# Reshaping a nanobody against a heavy-metal-associated domain

The surface this nanobody covered was a patch of beta strands and neighboring loops on a heavy-metal-associated domain-containing protein from Eubacteriales. A leucine and an isoleucine gave the patch a hydrophobic center, with threonines, a glutamine and several charged side chains around them.

Target sequence: MRVFMSKQYLLEGLCCEKCAAKIEKGINQLGGVQKAAVDPETTILSIDFKPDATADSLFEEIKKIVETNDPDVVIKNGVA

Starting nanobody sequence: QVKLQESGGGLVQPGGSLRLSCASSVPVSTIDRLGWYRQAPGKQRELVAGIYSGGSTVYADSVKGRFTISRDDAKNTVFLQMNSLTTEDTAVYYCNALKFEYGLFIPYWGQGTQVTVSS

Here is the predicted structure of the unmutated complex.
């Protein structure tokens, strides 16, 4: 049985709803992503990955999309 | 569980200042984002200011230059300094924390503190 893998990231410094929408759209177009959402109020990016993709394998592409659409934003995993 | 307790609200005249405090039951160094939201009567809750664990800050356009968010890790407290207040700043102010737990950013909320700006 295949299960979608999910991961959340914090978009530190995100303050623009238009930037949030551009990031969301760009990540939703990325191969390996089933669904992505950016909440502009909490600045949380949530991604459901397709069964044959992993968060680690796509992270550099996700990071590039984030930085291209808002260079002041830093994508973070949580504080351990 | 993160418990948040706001204080420092009250009645103030236009042009005045207030400093809100929010005490955390856990070290603020373990919290990914701390923030202040407000809700005025008949309006939806809105973000006022946020401070991330890395130190960067964000502000609503309506408060930029007047409000300052800061944190004191030794006191486990986050502050909101509010200057040049107007009647439009009247609202209940809520402290919020986002803490990464079990793979998710979990939100925690305080009870709120009333700020009333009136002559």
């Amino acid at each position: 049985m295949r299960v979608f893998m999910s991961k959340q990231y914090l978009l530190e410094g995100l303050c623009c709803e238009k930037c949030a929408a551009k990031i969301e759209k760009g990540i939703n177009q990325l191969g390996g992503v089933q669904k992505a959402a950016v909440d502009p109020e909490t600045t949380i990016l949530s991604i459901d990955f397709k069964p044959d993709a992993t968060a680690d394998s796509l992270f550099e592409e996700i990071k590039k999309i984030v930085e291209t659409n808002d260079p002041d934003v830093v994508i973070k995993n949580g504080v351990a | 569980q993160v418990k948040l307790q706001e204080s420092g609200g009250g009645l103030v005249q236009p042009g005045g200042s207030l400093r809100l405090s929010c005490a955390s039951s856990v070290p603020v160094s373990t919290i990914d984002r701390l923030g202040w939201y407000r809700q005025a009567p008949g309006k939806q809750r809105e973000l006022v200011a946020g401070i991330y664990s890395g130190g960067s800050t964000v502000y609503a356009d309506s408060v930029k230059g007047r409000f300052t968010i800061s944190r004191d890790d030794a006191k486990n407290t986050v502050f909101l300094q509010m200057n040049s207040l107007t009647t439009e700043d009247t609202a209940v102010y809520y402290c919020n924390a986002l803490k990464f737990e079990y793979g998710l950013f979990i939100p925690y909320w305080g009870q709120g503190t009333q700020v009333t700006v009136s002559s």

Numbering runs sequentially along each chain and follows no antibody scheme. At the start, the nanobody's third binding loop, CDR3, lay across target Gln8, Leu10 and Ile44. CDR2 sat by target Glu12 and Gly13, CDR1 reached the target loops bearing Thr42 and Val79, and framework residues met target Glu41.

All structures and changes in binding described here were predicted by computer, and none was measured. Each variant was built on the running best and compared with it.

## Arg33Gly/Leu98Phe/Phe105Asp

Arg33Gly/Leu98Phe/Phe105Asp was predicted to impair binding. In the starting nanobody, Arg33 of CDR1 hydrogen-bonded to the backbone of target Glu41 and Thr42. In CDR3, Leu98 rested on target Thr42 and Ile44, while Phe105 covered target Gln8, Tyr9, Leu10, Ile44 and Gly78. The variant could not be placed reliably. A carboxylate would plausibly suit the ring's partly hydrophobic site poorly, but any of the substitutions could have contributed.

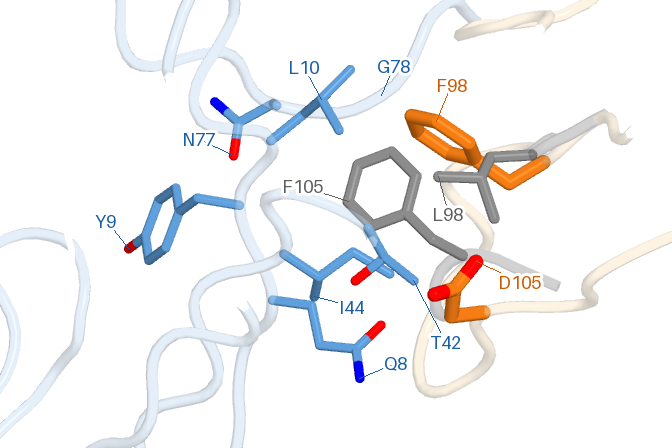
Phe105Asp and Leu98Phe laid onto the earlier pose near target Gln8, Leu10 and Ile44, with old side chains gray, new ones orange and target residues blue. Each close-up shows one of several predicted models, with close polar atoms joined by dashes; the description keeps to bonds found in a majority of the models.

## Val58Ala

On its own, Val58Ala was computed to be unfavorable. The CDR2 valine had leaned against target Gly13, and with alanine there was no dependable model of the complex. Trimming two methyl groups might have loosened the packing, although so modest a contact does not fully explain the result.

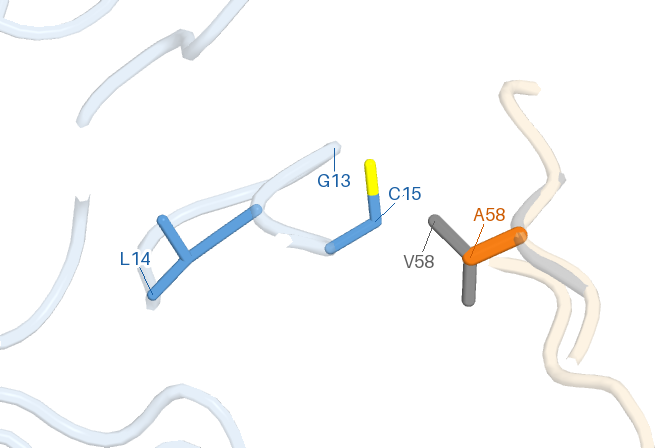
Val58Ala superimposed on the earlier pose, beside target Gly13, Leu14 and Cys15.

## Ser53Asp

Ser53Asp left predicted affinity about the same and was not kept. The CDR2 serine had only grazed target Val79. Aspartate brought a negative charge close to target Glu12, and nanobody Arg33 lost its hydrogen bond to the backbone of target Thr42. Neither apparent drawback produced a clear net cost.

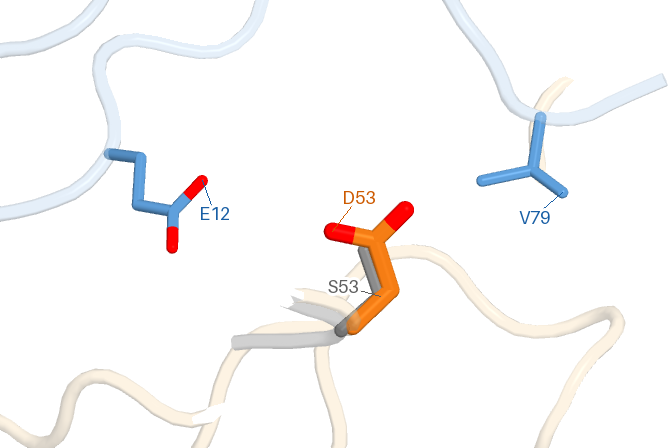
Ser53Asp with target Glu12 and Val79.

## Tyr52Arg

Predicted affinity decreased with Tyr52Arg. This CDR2 tyrosine had spread over target Leu10, Glu12 and Gly13 and formed a hydrogen bond with target Thr43. Arginine might seem a natural partner for the glutamate, yet no convincing bound arrangement emerged. A flexible, charged chain was probably a poor replacement for the ring's flat packing surface.

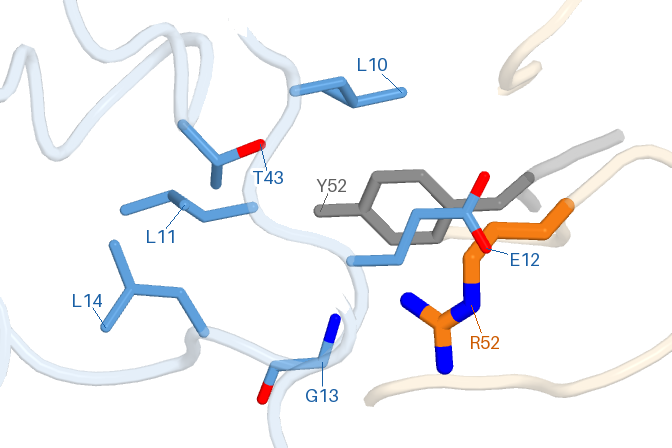
Tyr52Arg among target Leu10, Glu12, Gly13 and Thr43.

## Tyr52Ile/Phe100Tyr

The pair Tyr52Ile/Phe100Tyr was predicted to destabilize the complex. Isoleucine kept nanobody position 52 hydrophobic but offered neither a ring nor a hydroxyl for target Thr43. In CDR3, tyrosine added a hydroxyl to the ring that had rested on target Gly78. The variant's placement was uncertain. Losing Tyr52 is a reasonable suspect given the previous variant, though the two effects were not separated.

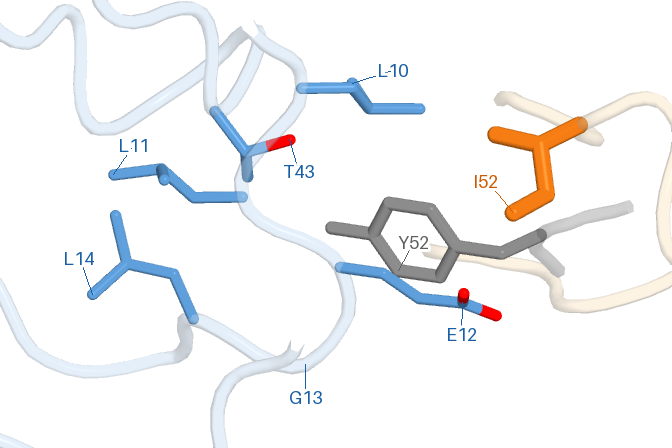
Tyr52Ile near target Leu10, Glu12, Gly13 and Thr43.

## Arg33Thr/Gly55Lys/Val58Asn

Arg33Thr/Gly55Lys/Val58Asn was computed to be roughly neutral, so the starting design remained the running best. Nanobody Thr33 gave up arginine's hydrogen bonds to target Glu41 and Thr42 and merely brushed target Leu10. In CDR2, Lys55 hardly engaged target Glu12, like the glycine before it, and Asn58 made no lasting contact. Either the original contacts at positions 33 and 58 were dispensable or the substitutions offset one another.

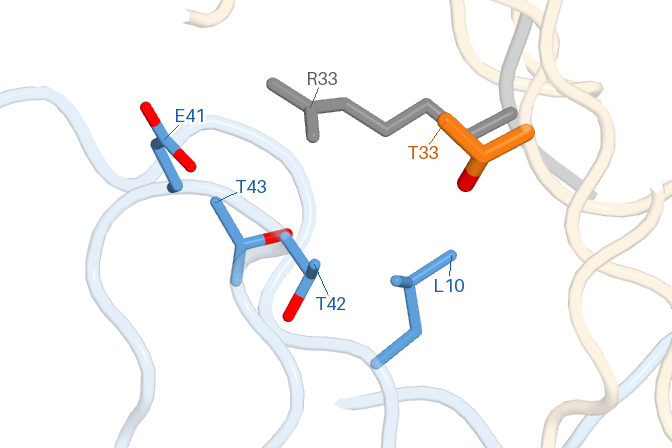
Arg33Thr with target Leu10, Glu41, Thr42 and Thr43.

## Asp32Glu/Gly54Tyr/Phe105Thr

With Asp32Glu/Gly54Tyr/Phe105Thr, predicted affinity decreased. Asp32 in CDR1 had lain against target Gly78 and Val79, bonding to the latter's backbone, while Gly54 in CDR2 had skimmed target Glu12 and Lys76. Both side chains grew, and the broad ring of nanobody Phe105 gave way to a small polar group. Crowding and lost packing were both possible, but there was no trustworthy structure to distinguish them.

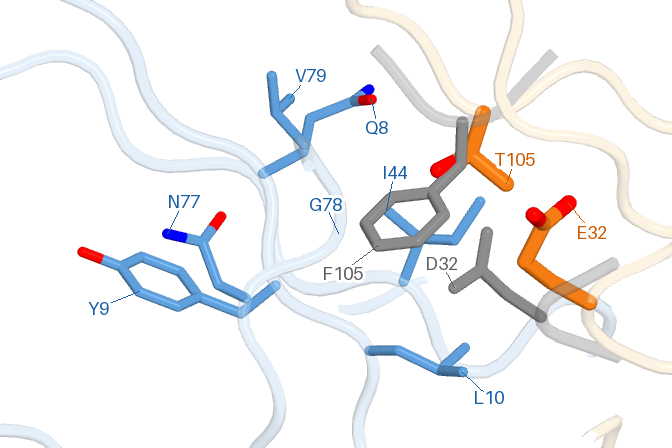
Phe105Thr and Asp32Glu near target Gln8, Leu10, Ile44, Gly78 and Val79.

## Arg33Tyr/Gly103Arg/Phe105Glu

Arg33Tyr/Gly103Arg/Phe105Glu was predicted to impair binding. Tyrosine replaced the arginine that bonded to the target backbone, and Gly103 in CDR3, previously in faint contact with target Gln8, became large and positive. Glutamate put a charge where the ring had covered target Leu10 and Ile44. The binding geometry was unresolved, as in each earlier combination that removed nanobody Phe105, which suggested that this residue mattered.

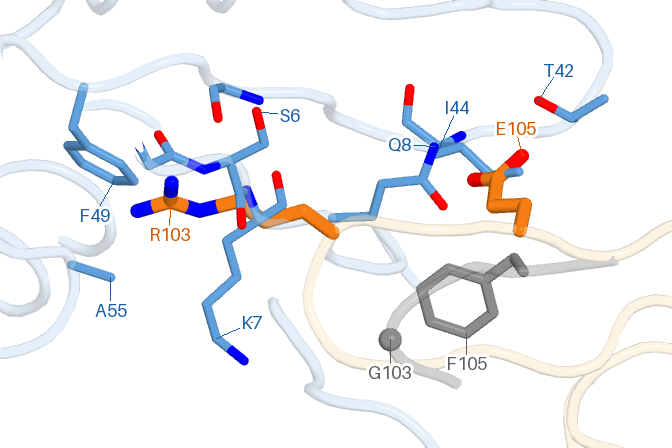
Phe105Glu and Gly103Arg laid onto the earlier pose, with target residues including Lys7, Gln8, Thr42 and Ile44.

## Gly103Glu

Gly103Glu was predicted to improve binding, and this variant became the running best. Where glycine had scarcely reached target Gln8, glutamate formed a salt bridge with target Lys7. Nanobody Arg33 lost its bond to the backbone of target Thr42, but the new charge pair apparently outweighed that. A position with no side chain had gained a way to use a nearby lysine.

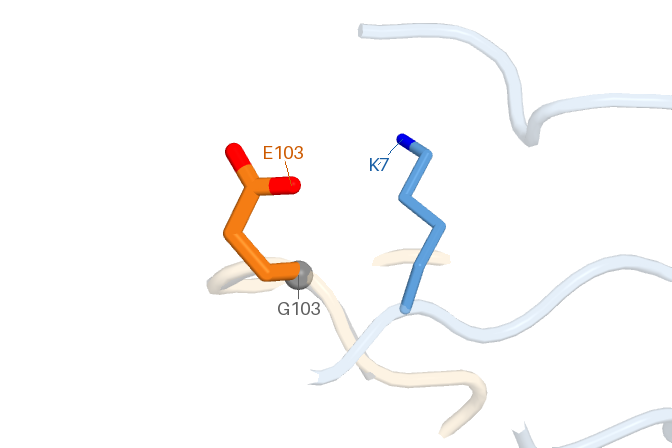
Gly103Glu beside target Lys7.

## Phe100Met/Leu104Phe

Predicted affinity increased with Phe100Met/Leu104Phe, and both CDR3 substitutions joined Glu103 in the running best. Met100 preserved the contact with target Gly78. Leu104 had touched only target Gln8, whereas phenylalanine extended to target Ser6 as well.

Elsewhere, nanobody Glu103 gained a backbone-to-backbone hydrogen bond with target Gln8, the backbone of nanobody Gly54 bonded to target Glu12, and framework Leu47 met target Glu41. Nanobody Val58 left target Gly13. A closer fit along the target strand may explain the gain, though neither substitution was tried alone.

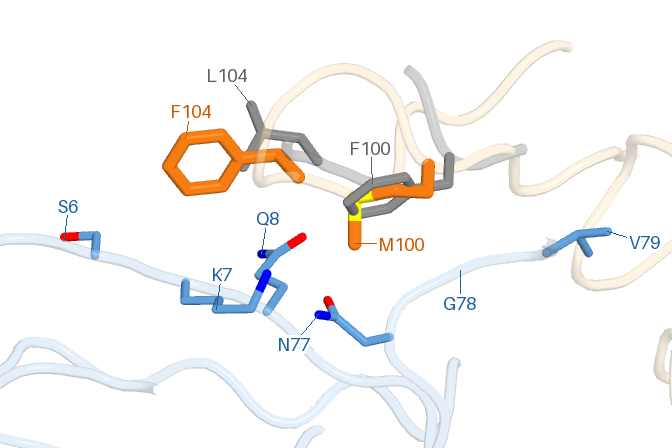
Phe100Met and Leu104Phe with target Ser6, Gln8 and Gly78.

## Arg33Phe/Val58Asn/Met100Asn

Arg33Phe/Val58Asn/Met100Asn was computed to be unfavorable. In the running best, Arg33 bonded to the backbone of target Glu41 and lay against target Thr42, whereas phenylalanine only grazed target Leu10. Nanobody position 58 stayed at the fringe of target Leu14. Asn100 kept the contact with target Gly78 and added a hydrogen bond to the backbone of target Asn77, but nanobody Phe105 slipped off target Ile44. The losses seemingly outweighed the added bond.

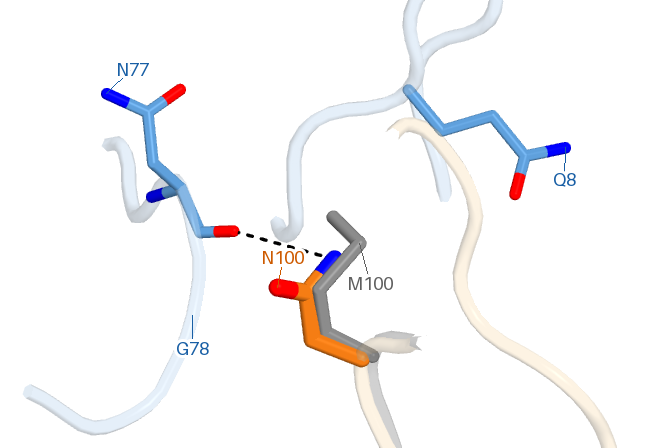
Met100Asn near target Gln8, Asn77 and Gly78.

## Arg33Phe/Met100Asn/Ile106Arg

Arg33Phe/Met100Asn/Ile106Arg was predicted to destabilize the complex severely. Nanobody Phe33 again made little contact, and Asn100 rested on target Gly78 without a hydrogen bond. Nanobody Val58 regained target Gly13, but Leu47, Ser53 and Phe105 lost their contacts with target Glu41, Glu12 and Ile44, respectively. Neither isoleucine nor arginine at CDR3 position 106 engaged the target consistently, so any effect there may have come through loop shape.

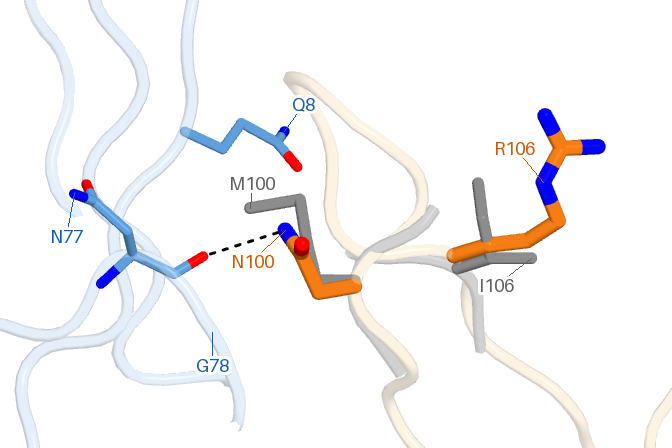
Met100Asn and Ile106Arg with target Gln8, Asn77 and Gly78.

## Ser53Arg

Ser53Arg decreased predicted affinity. In the running best, the serine hydrogen-bonded to target Glu12. Arginine did not pair with that glutamate and settled against target Val79 instead. Trading a short polar link for a long cationic chain beside a hydrophobic residue was probably a poor exchange, particularly with target Lys76 nearby.

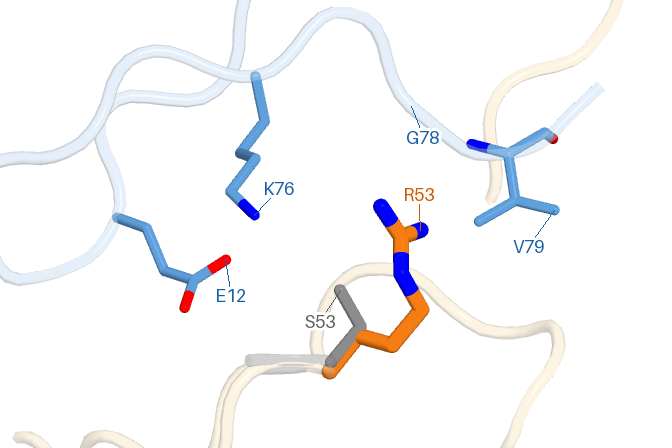
Ser53Arg among target Glu12, Lys76, Gly78 and Val79.

## Tyr52Ser/Gly54Asn

Tyr52Ser/Gly54Asn was computed to be strongly unfavorable. Nanobody Ser52 still touched target Glu12 but lacked tyrosine's packing against target Leu10 and its hydrogen bond to target Thr43. Nanobody Asn54 both contacted and hydrogen-bonded to target Glu12, which glycine had bound through its backbone. The result fitted a need for the tyrosine, although losing glycine's flexibility could also have strained CDR2.

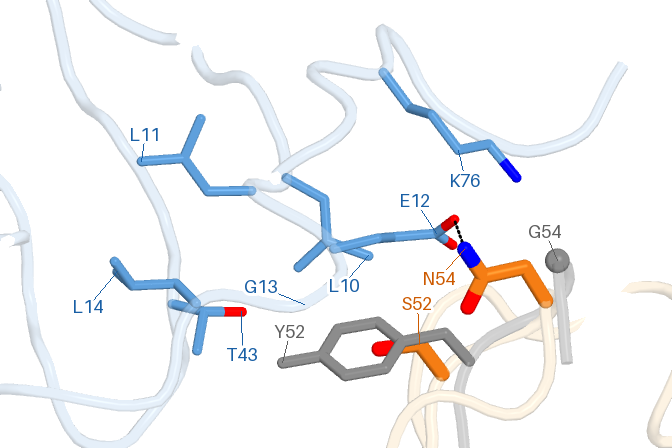
Tyr52Ser and Gly54Asn near target Leu10, Glu12, Thr43 and Lys76.

## Arg33Phe

By itself, Arg33Phe was predicted to impair binding. Arginine's contacts with target Glu41 and Thr42 gave way to a glancing touch on target Leu10. Nanobody Leu47 lost target Glu41, and nanobody Ser53 and Gly54 lost their bonds to target Glu12, which nanobody Ser56 engaged instead. Since threonine had been tolerated at position 33 in an earlier combination, the trouble may have been the bulky ring as much as the missing arginine.

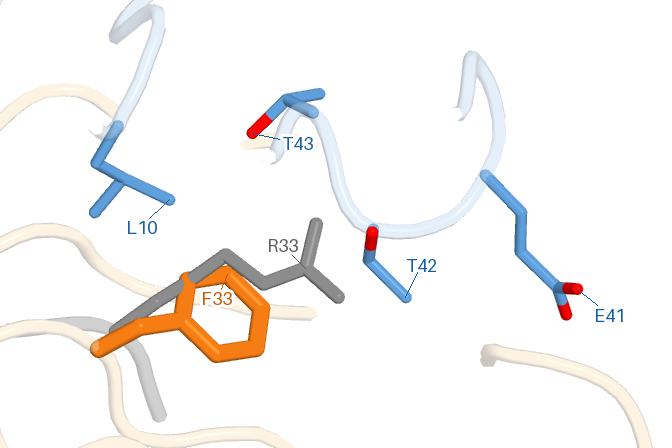
Arg33Phe with target Leu10, Glu41, Thr42 and Thr43.

## Ser53Asp/Leu98Ile/Met100Asn

Ser53Asp/Leu98Ile/Met100Asn was predicted to stabilize the complex, and all three substitutions entered the running best. Nanobody Asp53 gave up serine's bond to target Glu12 and sat near that like charge, but formed a salt bridge with target Lys76. Ile98 reached target Leu10, Thr42 and Ile44, where leucine had by then touched only Ile44. Asn100 stayed on target Gly78 and bonded to the backbone of target Val79.

Nanobody Asp32 also paired with target Lys76, giving up its packing on Gly78 and its bond to Val79. Target Glu41 lost its bond to nanobody Arg33 but regained a hydrogen bond with framework Tyr37 and a salt bridge with framework Arg45. No single substitution can take the credit: Asp53 had been neutral earlier, Asn100 had appeared in unfavorable combinations, and Ile98 was never tried alone.

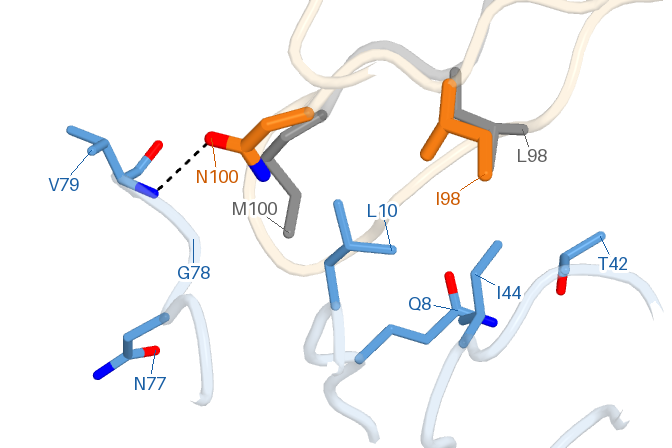
Leu98Ile and Met100Asn with target Leu10, Thr42, Ile44, Gly78 and Val79.

## Phe105Pro

Predicted affinity decreased sharply with Phe105Pro. The phenylalanine had nestled among target Gln8, Tyr9, Leu10, Ile44 and the stretch from Lys76 to Gly78, with its backbone hydrogen-bonded to target Gln8. No reliable complex emerged for the variant. Proline lacks both the aromatic surface and a backbone amide hydrogen, and it restricts loop shape, so it could have disrupted packing and hydrogen bonding together.

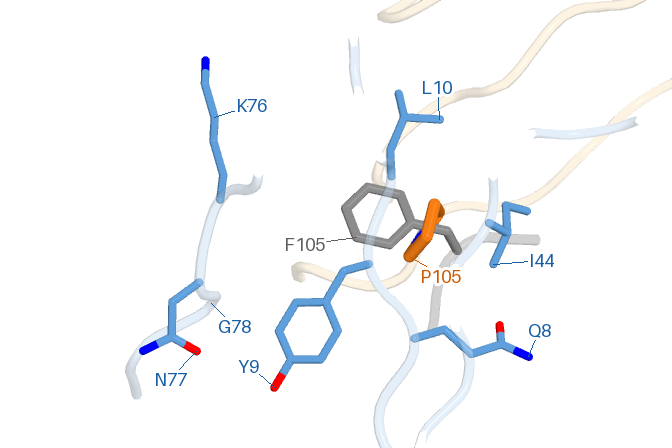
Phe105Pro among target Gln8, Tyr9, Leu10, Ile44, Lys76 and Gly78.

## The final design

The best design carried Ser53Asp/Leu98Ile/Phe100Asn/Gly103Glu/Leu104Phe. It was computed to be far more favorable than the starting nanobody, and its interface was predicted with confidence.

Final nanobody sequence: QVKLQESGGGLVQPGGSLRLSCASSVPVSTIDRLGWYRQAPGKQRELVAGIYDGGSTVYADSVKGRFTISRDDAKNTVFLQMNSLTTEDTAVYYCNAIKNEYEFFIPYWGQGTQVTVSS

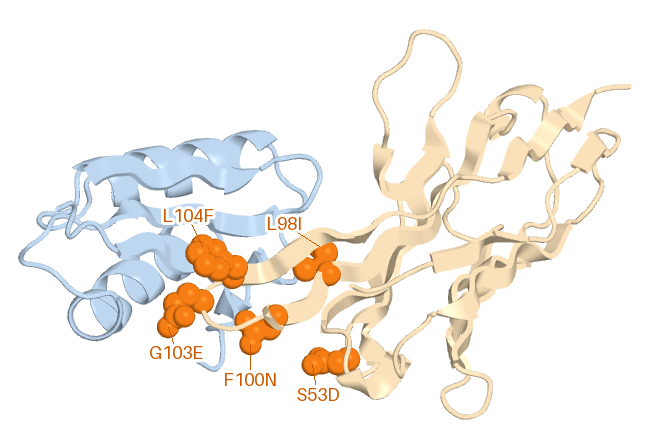
The whole final complex, with the target pale blue, the nanobody pale orange and the side chains that differ from the start as orange spheres.

## What this target wants from a binder

The predictions favored two aromatic anchors on the nanobody: Phe105 over target Gln8, Leu10 and Ile44, and Tyr52 beside target Glu12 and Gly13. As parts of combinations, they also favored a branched hydrophobic Ile98 on target Leu10 and Ile44, an aromatic Phe104 along target Ser6 and Gln8, and a polar Asn100 within reach of the backbone of target Val79.

Around that center, the predictions favored complementary charges. The clearest case was nanobody Glu103 near target Lys7, although the final model showed packing and a backbone bond to target Gln8 in place of the initial salt bridge. Nanobody Asp32 and Asp53 paired with target Lys76, while framework Arg45, Tyr37 and Trp109 surrounded target Glu41.

The predictions argued against replacing nanobody Tyr52 or Phe105, since every variant that did so fared worse. They also disfavored an aromatic ring at nanobody position 33, arginine at 53 and, for less clear reasons, alanine at 58.